# Fitting a Nanobody to FlbT

A protein surface that mixes hydrocarbon with charge poses a double problem. A binder must cover the nonpolar patches closely enough to displace water, yet leave no polar group buried without a partner. The site considered here, on the flagellar biosynthesis repressor FlbT from Acetobacteraceae, is such a surface, built from helices and adjoining loops.

Target sequence: MAGLGIRLDANDRMIINGAGIHFLTSAQIRLTNQARFLFGRQLLPPEQANTPARRIYYALQTAYVGTSEERTSALSEARYYIEIFSKETTSETARELLSSALASAEQEDLYTALKLARRIIRHEDAVLGAAKKDLGV

Starting nanobody: QVKLEESGGGLVQAGRSLRLSCAASEHLLNLPLMGWFRQAPGKERESVAVIEAGGGSISYADSVKGRFTISRDNAKKTLYLQMNSLKPEDTAVYYCAAFSVAKNSKFSWGQGTQVTVSS

Folding the sequences together gives this model.
Amino acid sequence: MAGLGIRLDANDRMIINGAGIHFLTSAQIRLTNQARFLFGRQLLPPEQANTPARRIYYALQTAYVGTSEERTSALSEARYYIEIFSKETTSETARELLSSALASAEQEDLYTALKLARRIIRHEDAVLGAAKKDLGV
Amino acid sequence: QVKLEESGGGLVQAGRSLRLSCAASEHLLNLPLMGWFRQAPGKERESVAVIEAGGGSISYADSVKGRFTISRDNAKKTLYLQMNSLKPEDTAVYYCAAFSVAKNSKFSWGQGTQVTVSS
């Protein structure tokens, strides 16, 4: 198995199997076996987990790349935020994405859940962007 | 539906200060865009200060920069506007507004609080 090559820039971060890595210089690495990891722009900093969709993403991120001790609590948080968002949203498309993300997470397909949560973040950003434009800011 | 209630308005002499409060019916983390707006008699409603989720994206109208400060207290579910060095042209009804992506694509507005600045 040739593995997965990843290019990282200086100051990029990666989390792999609960370990945080900060790249002081650029690097090329190869993962030679399976691992749960996120890097670079895939990682949401905790201080940016400050919107409904981002709280969901951050909880799923923690469940995926965090320690095994963190996983159960992180999944419970993700379920809680998904259920609140689903109950309150008027968007059928958002509700379907949220339902699919939760189902994927409960089947331990957390990478798929993260991709679905990213789509909800994009929707959230578009709505917020339009709202800001309507206000002239 | 988010309920917003403003308070802290009143009559004040030019050069003095007021602090407006806006109590929200839900956690501010669910309101990623909040702001203060004002409407003077015979004029259109205008943005005064807007704060975004992310802990620091704040914009101010040019006419209030350096004098007004917007802030949030998540524990109290309250948005604030500290208004210093008040001028007669700041006289207006001040409205709190909030936007929830989850609930709807419309802003919720308070009923407004009158601020009157005398010479």
């Amino acid at each position: 198995m040739a593995g997965l090559g990843i290019r990282l820039d200086a100051n990029d971060r990666m989390i792999i199997n609960g370990a945080g890595i900060h790249f002081l210089t650029s690097a090329q690495i190869r993962l030679t076996n399976q691992a749960r990891f996120l890097f670079g722009r895939q990682l949401l900093p905790p201080e940016q987990a400050n919107t409904p969709a981002r709280r969901i993403y951050y909880a799923l991120q923690t469940a995926y790349v965090g320690t095994s001790e963190e996983r159960t609590s992180a999944l419970s948080e993700a379920r809680y935020y998904i259920e609140i968002f689903s109950k309150e949203t008027t968007s059928e498309t958002a509700r379907e994405l949220l339902s699919s993300a939760l189902a994927s997470a409960e089947q331990e397909d957390l990478y798929t859940a993260l991709k679905l949560a990213r789509r909800i973040i994009r929707h959230e950003d578009a709505v917020l962007g339009a709202a800001k434009k309507d206000l002239g800011v | 539906q988010v309920k917003l209630e403003e308070s802290g308005g009143g009559l004040v002499q030019a050069g003095r200060s007021l602090r407006l409060s806006c109590a929200a019916s839900e956690h501010l983390l669910n309101l990623p865009l909040m702001g203060w707006f004002r409407q003077a008699p015979g004029k259109e409603r205008e943005s005064v200060a807007v704060i975004e989720a992310g802990g620091g994206s704040i914009s101010y109208a040019d006419s209030v920069k350096g004098r007004f400060t917007i802030s949030r207290d998540n524990a109290k579910k309250t948005l604030y506007l500290q208004m210093n060095s008040l001028k007669p042209e700041d006289t207006a009804v001040y409205y709190c507004a909030a936007f929830s992506v989850a609930k709807n694509s419309k802003f919720s507005w308070g009923q407004g609080t009158q601020v009157t600045v005398s010479s």

Every structure and outcome below was computed rather than measured, so even plausible effects on binding remain predictions. Residues are numbered sequentially along each chain, without an antibody numbering scheme. Each round was compared with the working design, the best found up to then.

## Round 1: Leu29Asp/Pro32Asp

Two nonpolar residues in the binder's CDR1 became aspartates. The starting nanobody had no reliable placement on FlbT, so neither had known contacts. The pair seemed inconsequential for predicted binding. The variant also lacked a dependable placement, and the starting sequence remained the working design.

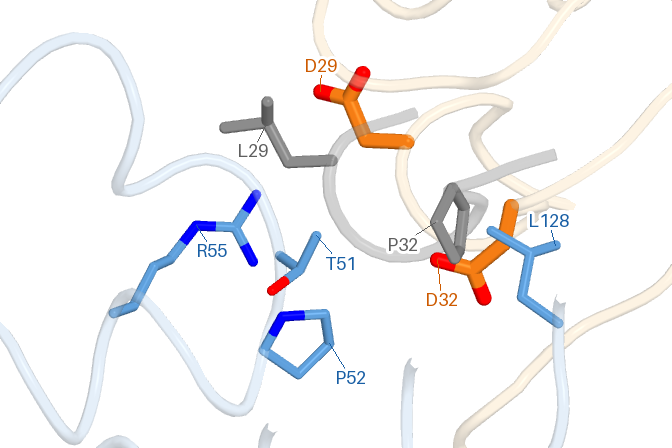
Leu29Asp/Pro32Asp with target Thr51, Pro52, Arg55 and Leu128, showing old side chains in gray, new ones in orange and target residues in blue. The close-ups each come from a single predicted structure, whose polar contacts are dashed; the text goes by what most predictions agree on, which may be fewer bonds.

## Round 2: Ser59Leu/Phe99Tyr

Ser59 in CDR2 became leucine and Phe99 in CDR3 gained a hydroxyl, again with no established contacts to compare. Once these substitutions were made, the predicted interaction was undermined. The complex remained too uncertain to suggest why, and the pair was dropped.

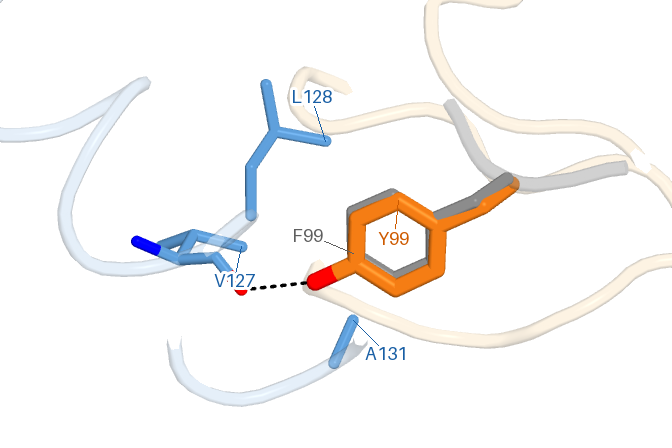
Phe99Tyr with target Val127, Leu128 and Ala131.

## Round 3: Ala102Val

Ala102 in CDR3, likewise without known partners, was enlarged to valine. Given this substitution, binding was expected to improve greatly, and the variant became the working design.

A well-defined complex now emerged. Val102 nestled against target Pro52, Phe85, Glu88 and Thr89, and its backbone hydrogen-bonded to Thr89. The two added methyl groups probably filled a partly nonpolar hollow, while branching near the backbone may have steadied the loop.

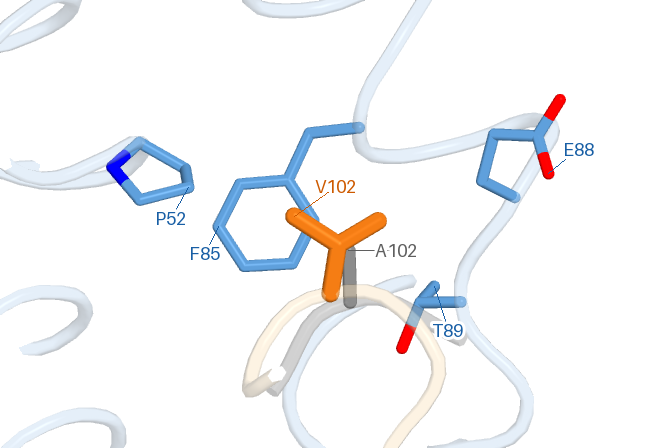
Ala102Val with target Pro52, Phe85, Glu88 and Thr89.

## Round 4: Leu29Gln/Ala53Leu

Leu29 in CDR1 and Ala53 in CDR2 both rested against target Asn50. Replacing them with glutamine and leucine appeared highly unfavorable to predicted binding, and both were discarded.

Gln29 only grazed target Asn50, Thr51, Pro52 and Arg55, and Leu53 hardly reached Asn50. Binder Gly54 lost its backbone hydrogen bond to Asn50 and Trp109 left target Leu135, although Leu33 and Glu52 found new contacts. Either polarity at 29 or bulk at 53 could have shifted the fit.

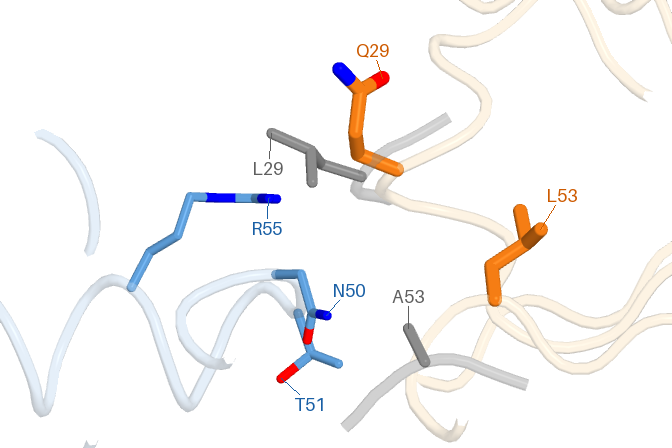
Leu29Gln/Ala53Leu with target Asn50, Thr51 and Arg55.

## Round 5: Val50Asp

Val50 in CDR2, which lightly brushed target Val137, became aspartate. With that change, the modelled interaction was severely weakened, and valine stayed. The nanobody no longer had a credible placement. A carboxylate is costly to strip of water, so it probably suited this nonpolar neighborhood poorly, though it may also have disturbed the nanobody's own packing.

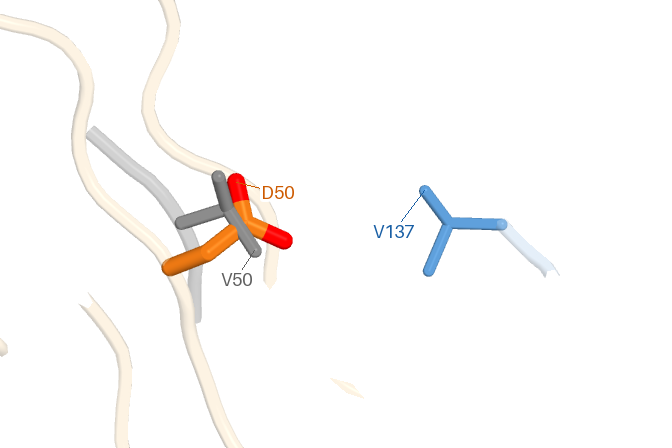
Val50Asp with target Val137.

## Round 6: Pro32Phe/Gly54Thr

Pro32 in CDR1 lay against target Thr51 and Leu128, while the backbone of Gly54 in CDR2 hydrogen-bonded to Asn50 and Arg54. Given phenylalanine and threonine in their places, expected binding fell sharply, and neither was kept. The complex lost definition. Both replacements added bulk where the chains approached closely, making crowding plausible, but their effects could not be separated.

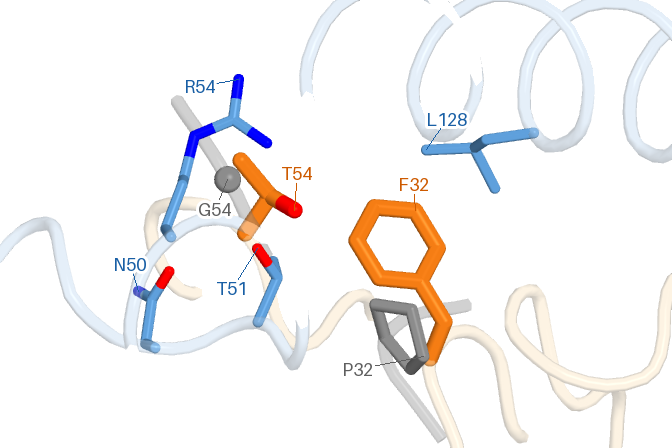
Pro32Phe/Gly54Thr with target Asn50, Thr51, Arg54 and Leu128.

## Round 7: Gly54Lys/Phe107Ile

The same glycine became lysine, and CDR3's Phe107, which covered target Ala131 and Leu135, became isoleucine. The combination seemed strongly unfavorable to predicted binding and was set aside. No trustworthy arrangement remained. A long cationic side chain near target Arg54 and Arg55 might have been crowded or repelled, although isoleucine could have contributed.

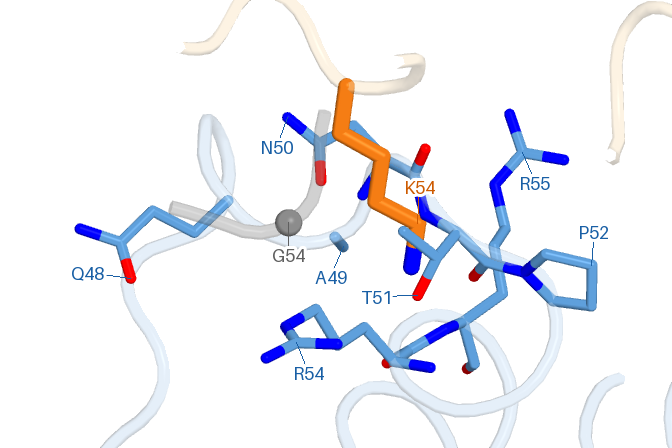
Gly54Lys, with the variant laid onto the earlier design's pose, beside target Asn50, Thr51, Arg54 and Arg55.

## Round 8: Phe107Tyr

Here Phe107, still against target Ala131 and Leu135, simply gained a hydroxyl. Once it was added, the predicted interaction was badly undermined, and the working design stood.

Tyr107 kept both contacts, reached Asp134 and hydrogen-bonded to the backbone of Ala131. Binder Asn30 also bonded to target Arg55, and Val50 settled against Val137. These gains did not explain the outcome, a reminder that an added hydrogen bond need not repay the cost of displacing water.

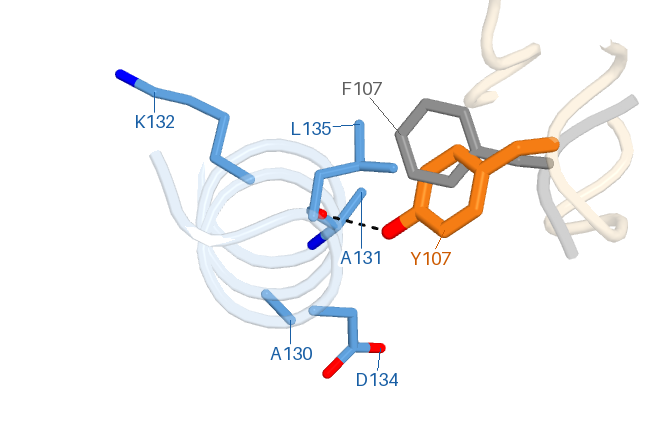
Phe107Tyr with target Ala131, Asp134 and Leu135.

## Round 9: Ala53Pro/Lys103Tyr

Ala53 adjoined target Asn50, and Lys103 in CDR3 made a backbone hydrogen bond to Thr90. Given proline and tyrosine there, much poorer binding was expected, and the pair was abandoned. The nanobody's position became uncertain. Proline may have distorted CDR2, or the aromatic ring may have disturbed CDR3.

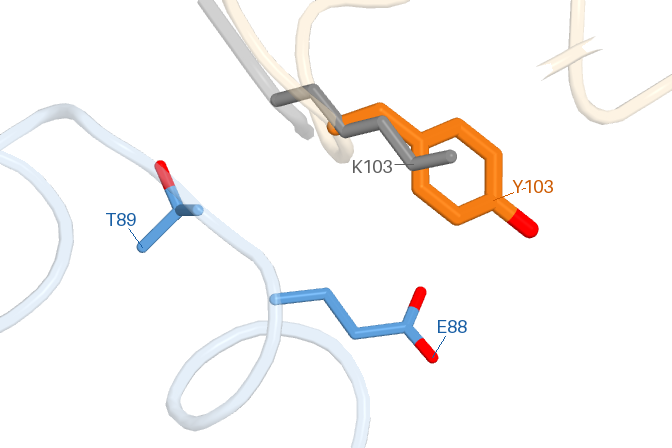
Lys103Tyr with target Glu88 and Thr89.

## Round 10: Phe99Tyr/Asn104Gly

Within CDR3, Phe99 leaned on target Val127 and Ala131, while Asn104 skimmed Thr90 and Val127. Substituting tyrosine and glycine appeared unfavorable to predicted binding, so neither was retained.

Tyr99 preserved the ring's contacts, Gly104 only brushed Thr90, and binder Asn30 gained a hydrogen bond to Arg55. An unpartnered hydroxyl or a looser loop could have been responsible. Tyr99 had also featured in the setback of round 2, but was never tested alone.

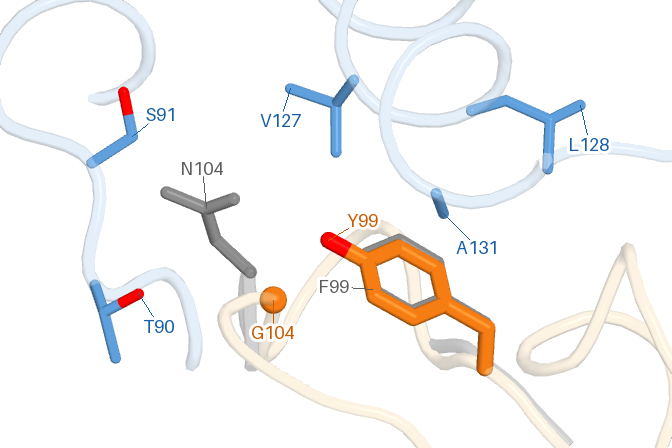
Phe99Tyr/Asn104Gly with target Thr90, Val127, Leu128 and Ala131.

## Round 11: Gly54Ala/Val101Tyr

Gly54, bonded to target Asn50 and Arg54, became alanine. Val101 in CDR3, seated among Pro52, Glu124, Val127 and Leu128, became tyrosine. With both made, the computed interaction was greatly weakened, and the variant was rejected.

Ala54 lacked the glycine's hydrogen bonds, and Tyr101 exchanged Val127 for Thr51. Binder Leu29 and Trp109 lost contacts, while Asn30 and Leu33 gained some. The large ring may have overfilled a space suited to valine, though this pairing could not establish that.

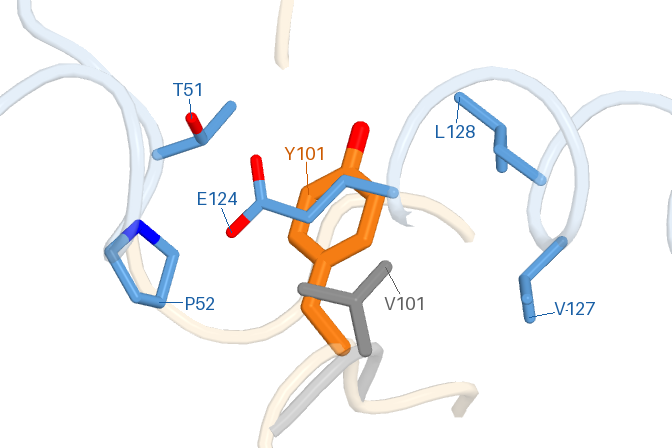
Val101Tyr with target Thr51, Pro52, Glu124, Val127 and Leu128.

## Round 12: Ala53Ser/Phe107Pro

Ala53, beside target Asn50, became serine, and Phe107, over Ala131 and Leu135, became proline. Given these substitutions, improved binding was expected, and both entered the working design.

Ser53 stayed against Asn50, while Pro107 retained only Leu135. Binder Phe37, in the framework, and Val50 now pressed against target Val137. The compact proline may have stiffened CDR3 and let this nonpolar face approach, while serine offered a small polar neighbor for Asn50. Neither could be credited alone.

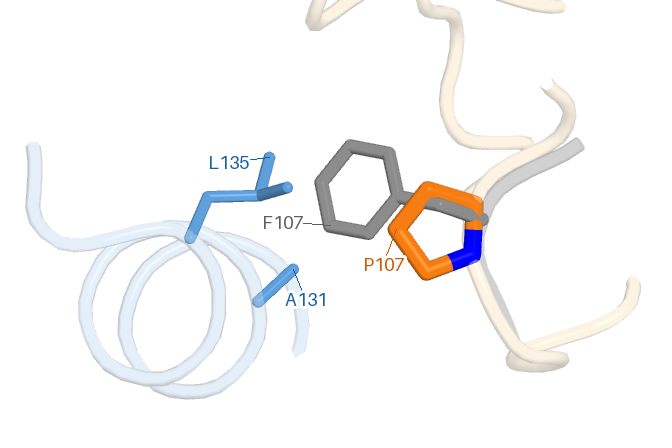
Phe107Pro with target Ala131 and Leu135.

## Round 13: Glu52Asp/Gly54Ala

In CDR2, Glu52 formed a salt bridge with target Lys132, and Gly54 hydrogen-bonded through its backbone to Asn50. Changing them to aspartate and alanine seemed favorable to predicted binding, and both were carried forward.

Asp52 maintained the salt bridge with a shorter, less flexible side chain. Ala54 made only glancing contact with Asn50, Thr51, Arg54 and Leu128, but Ser53 took over the backbone bond to Asn50. Alanine was thus tolerable here, which pointed toward Tyr101 as the liability in round 11, although the surrounding sequence had since changed.

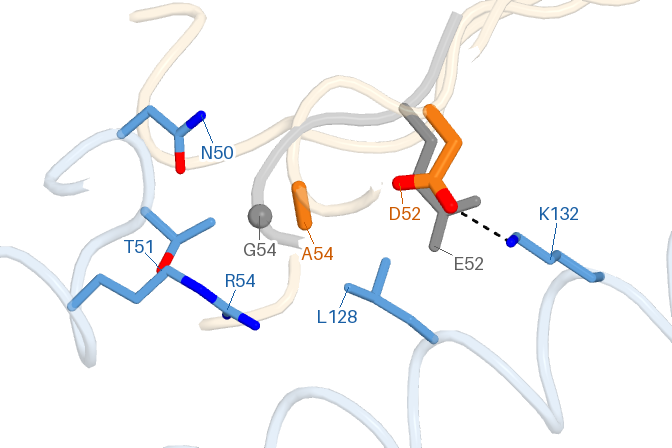
Glu52Asp/Gly54Ala with target Asn50, Thr51, Arg54, Leu128 and Lys132.

## Round 14: Leu29Ile/Phe99Val

Leu29 now lay along target Asn50, Thr51, Pro52 and Arg55, and Phe99 spanned Val127, Leu128 and Ala131. Once they became isoleucine and valine, the predicted interaction was strengthened, giving a new working design.

Ile29 kept all its partners but Pro52, Val99 kept only Ala131, and binder Leu33 left Leu135. However, Val102 gained a backbone-to-backbone hydrogen bond with target Thr90. Removing the ring may have let CDR3 seat better, though isoleucine's share was unknown.

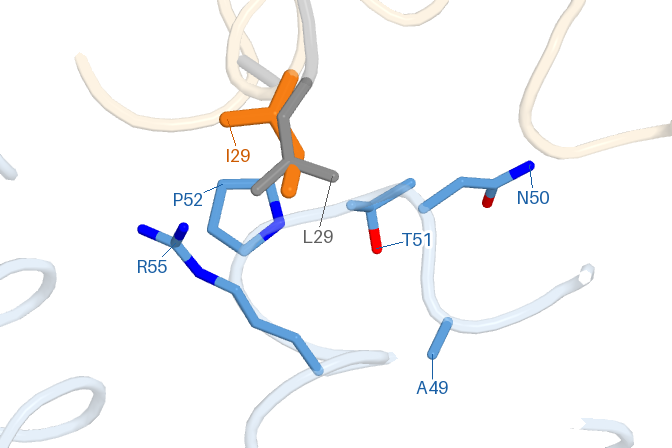
Leu29Ile with target Asn50, Thr51, Pro52 and Arg55.

## Round 15: Ile29Asn/Asp52Gln

Ile29, against target Asn50, Thr51 and Arg55, became asparagine, and Asp52, paired with Lys132, became glutamine. Given these two amides, far weaker binding was expected, and neither was adopted.

Asn29 hydrogen-bonded to Arg55 but lost its other partners, and Gln52 reduced the salt bridge to a hydrogen bond. Binder Leu33 left Ala131 and Lys132, Val102 lost its bond to Thr90, and Glu26 came near the like-charged target Glu88. The new hydrogen bonds apparently could not replace nonpolar contact and charge pairing.

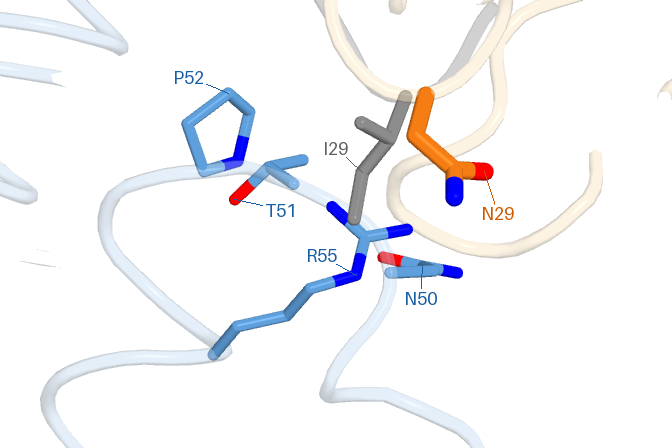
Ile29Asn with target Asn50, Thr51, Pro52 and Arg55.

## What FlbT asks of a binder

The best design overall came from round 14 and carried Leu29Ile/Glu52Asp/Ala53Ser/Gly54Ala/Phe99Val/Ala102Val/Phe107Pro. Its interface was confidently modelled, and its predicted binding far surpassed that of the start.

Final nanobody: QVKLEESGGGLVQAGRSLRLSCAASEHLINLPLMGWFRQAPGKERESVAVIDSAGGSISYADSVKGRFTISRDNAKKTLYLQMNSLKPEDTAVYYCAAVSVVKNSKPSWGQGTQVTVSS

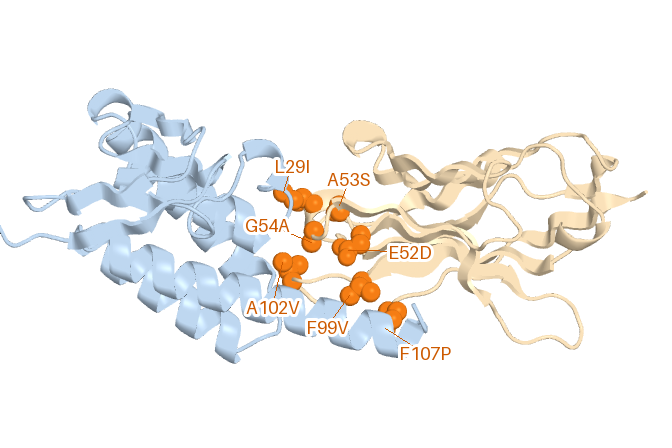
The final complex, with the target in pale blue, the binder in pale orange and side chains that differ from the start as orange spheres.

The predictions favored compact nonpolar side chains in CDR3. Val102, the only gain traced to a single substitution, sat against target Pro52, Phe85 and Glu88, with Val101 beside Pro52, Glu124 and Leu128. Val99 and Pro107 met the helix bearing Ala131, and framework Phe37 and Trp109 covered Leu135. In CDR1, the preferred design placed hydrophobic Ile29, Pro32 and Leu33 against target Thr51, Leu128 and Ala131.

The favored polar contacts were an acid at binder position 52 for target Lys132, a hydrogen bond from Asn30 to Glu88, and backbone bonds from positions 53, 102 and 103 to Asn50, Thr89 and Thr90. Small residues suited positions 53 and 54.

The predictions argued most directly against aspartate at binder position 50 and tyrosine at 107. Less certainly, because the substitutions came in pairs, they discouraged amides at 29, loss of the charge at 52, tyrosine at 99, and added bulk at 32, 53, 54 or 101.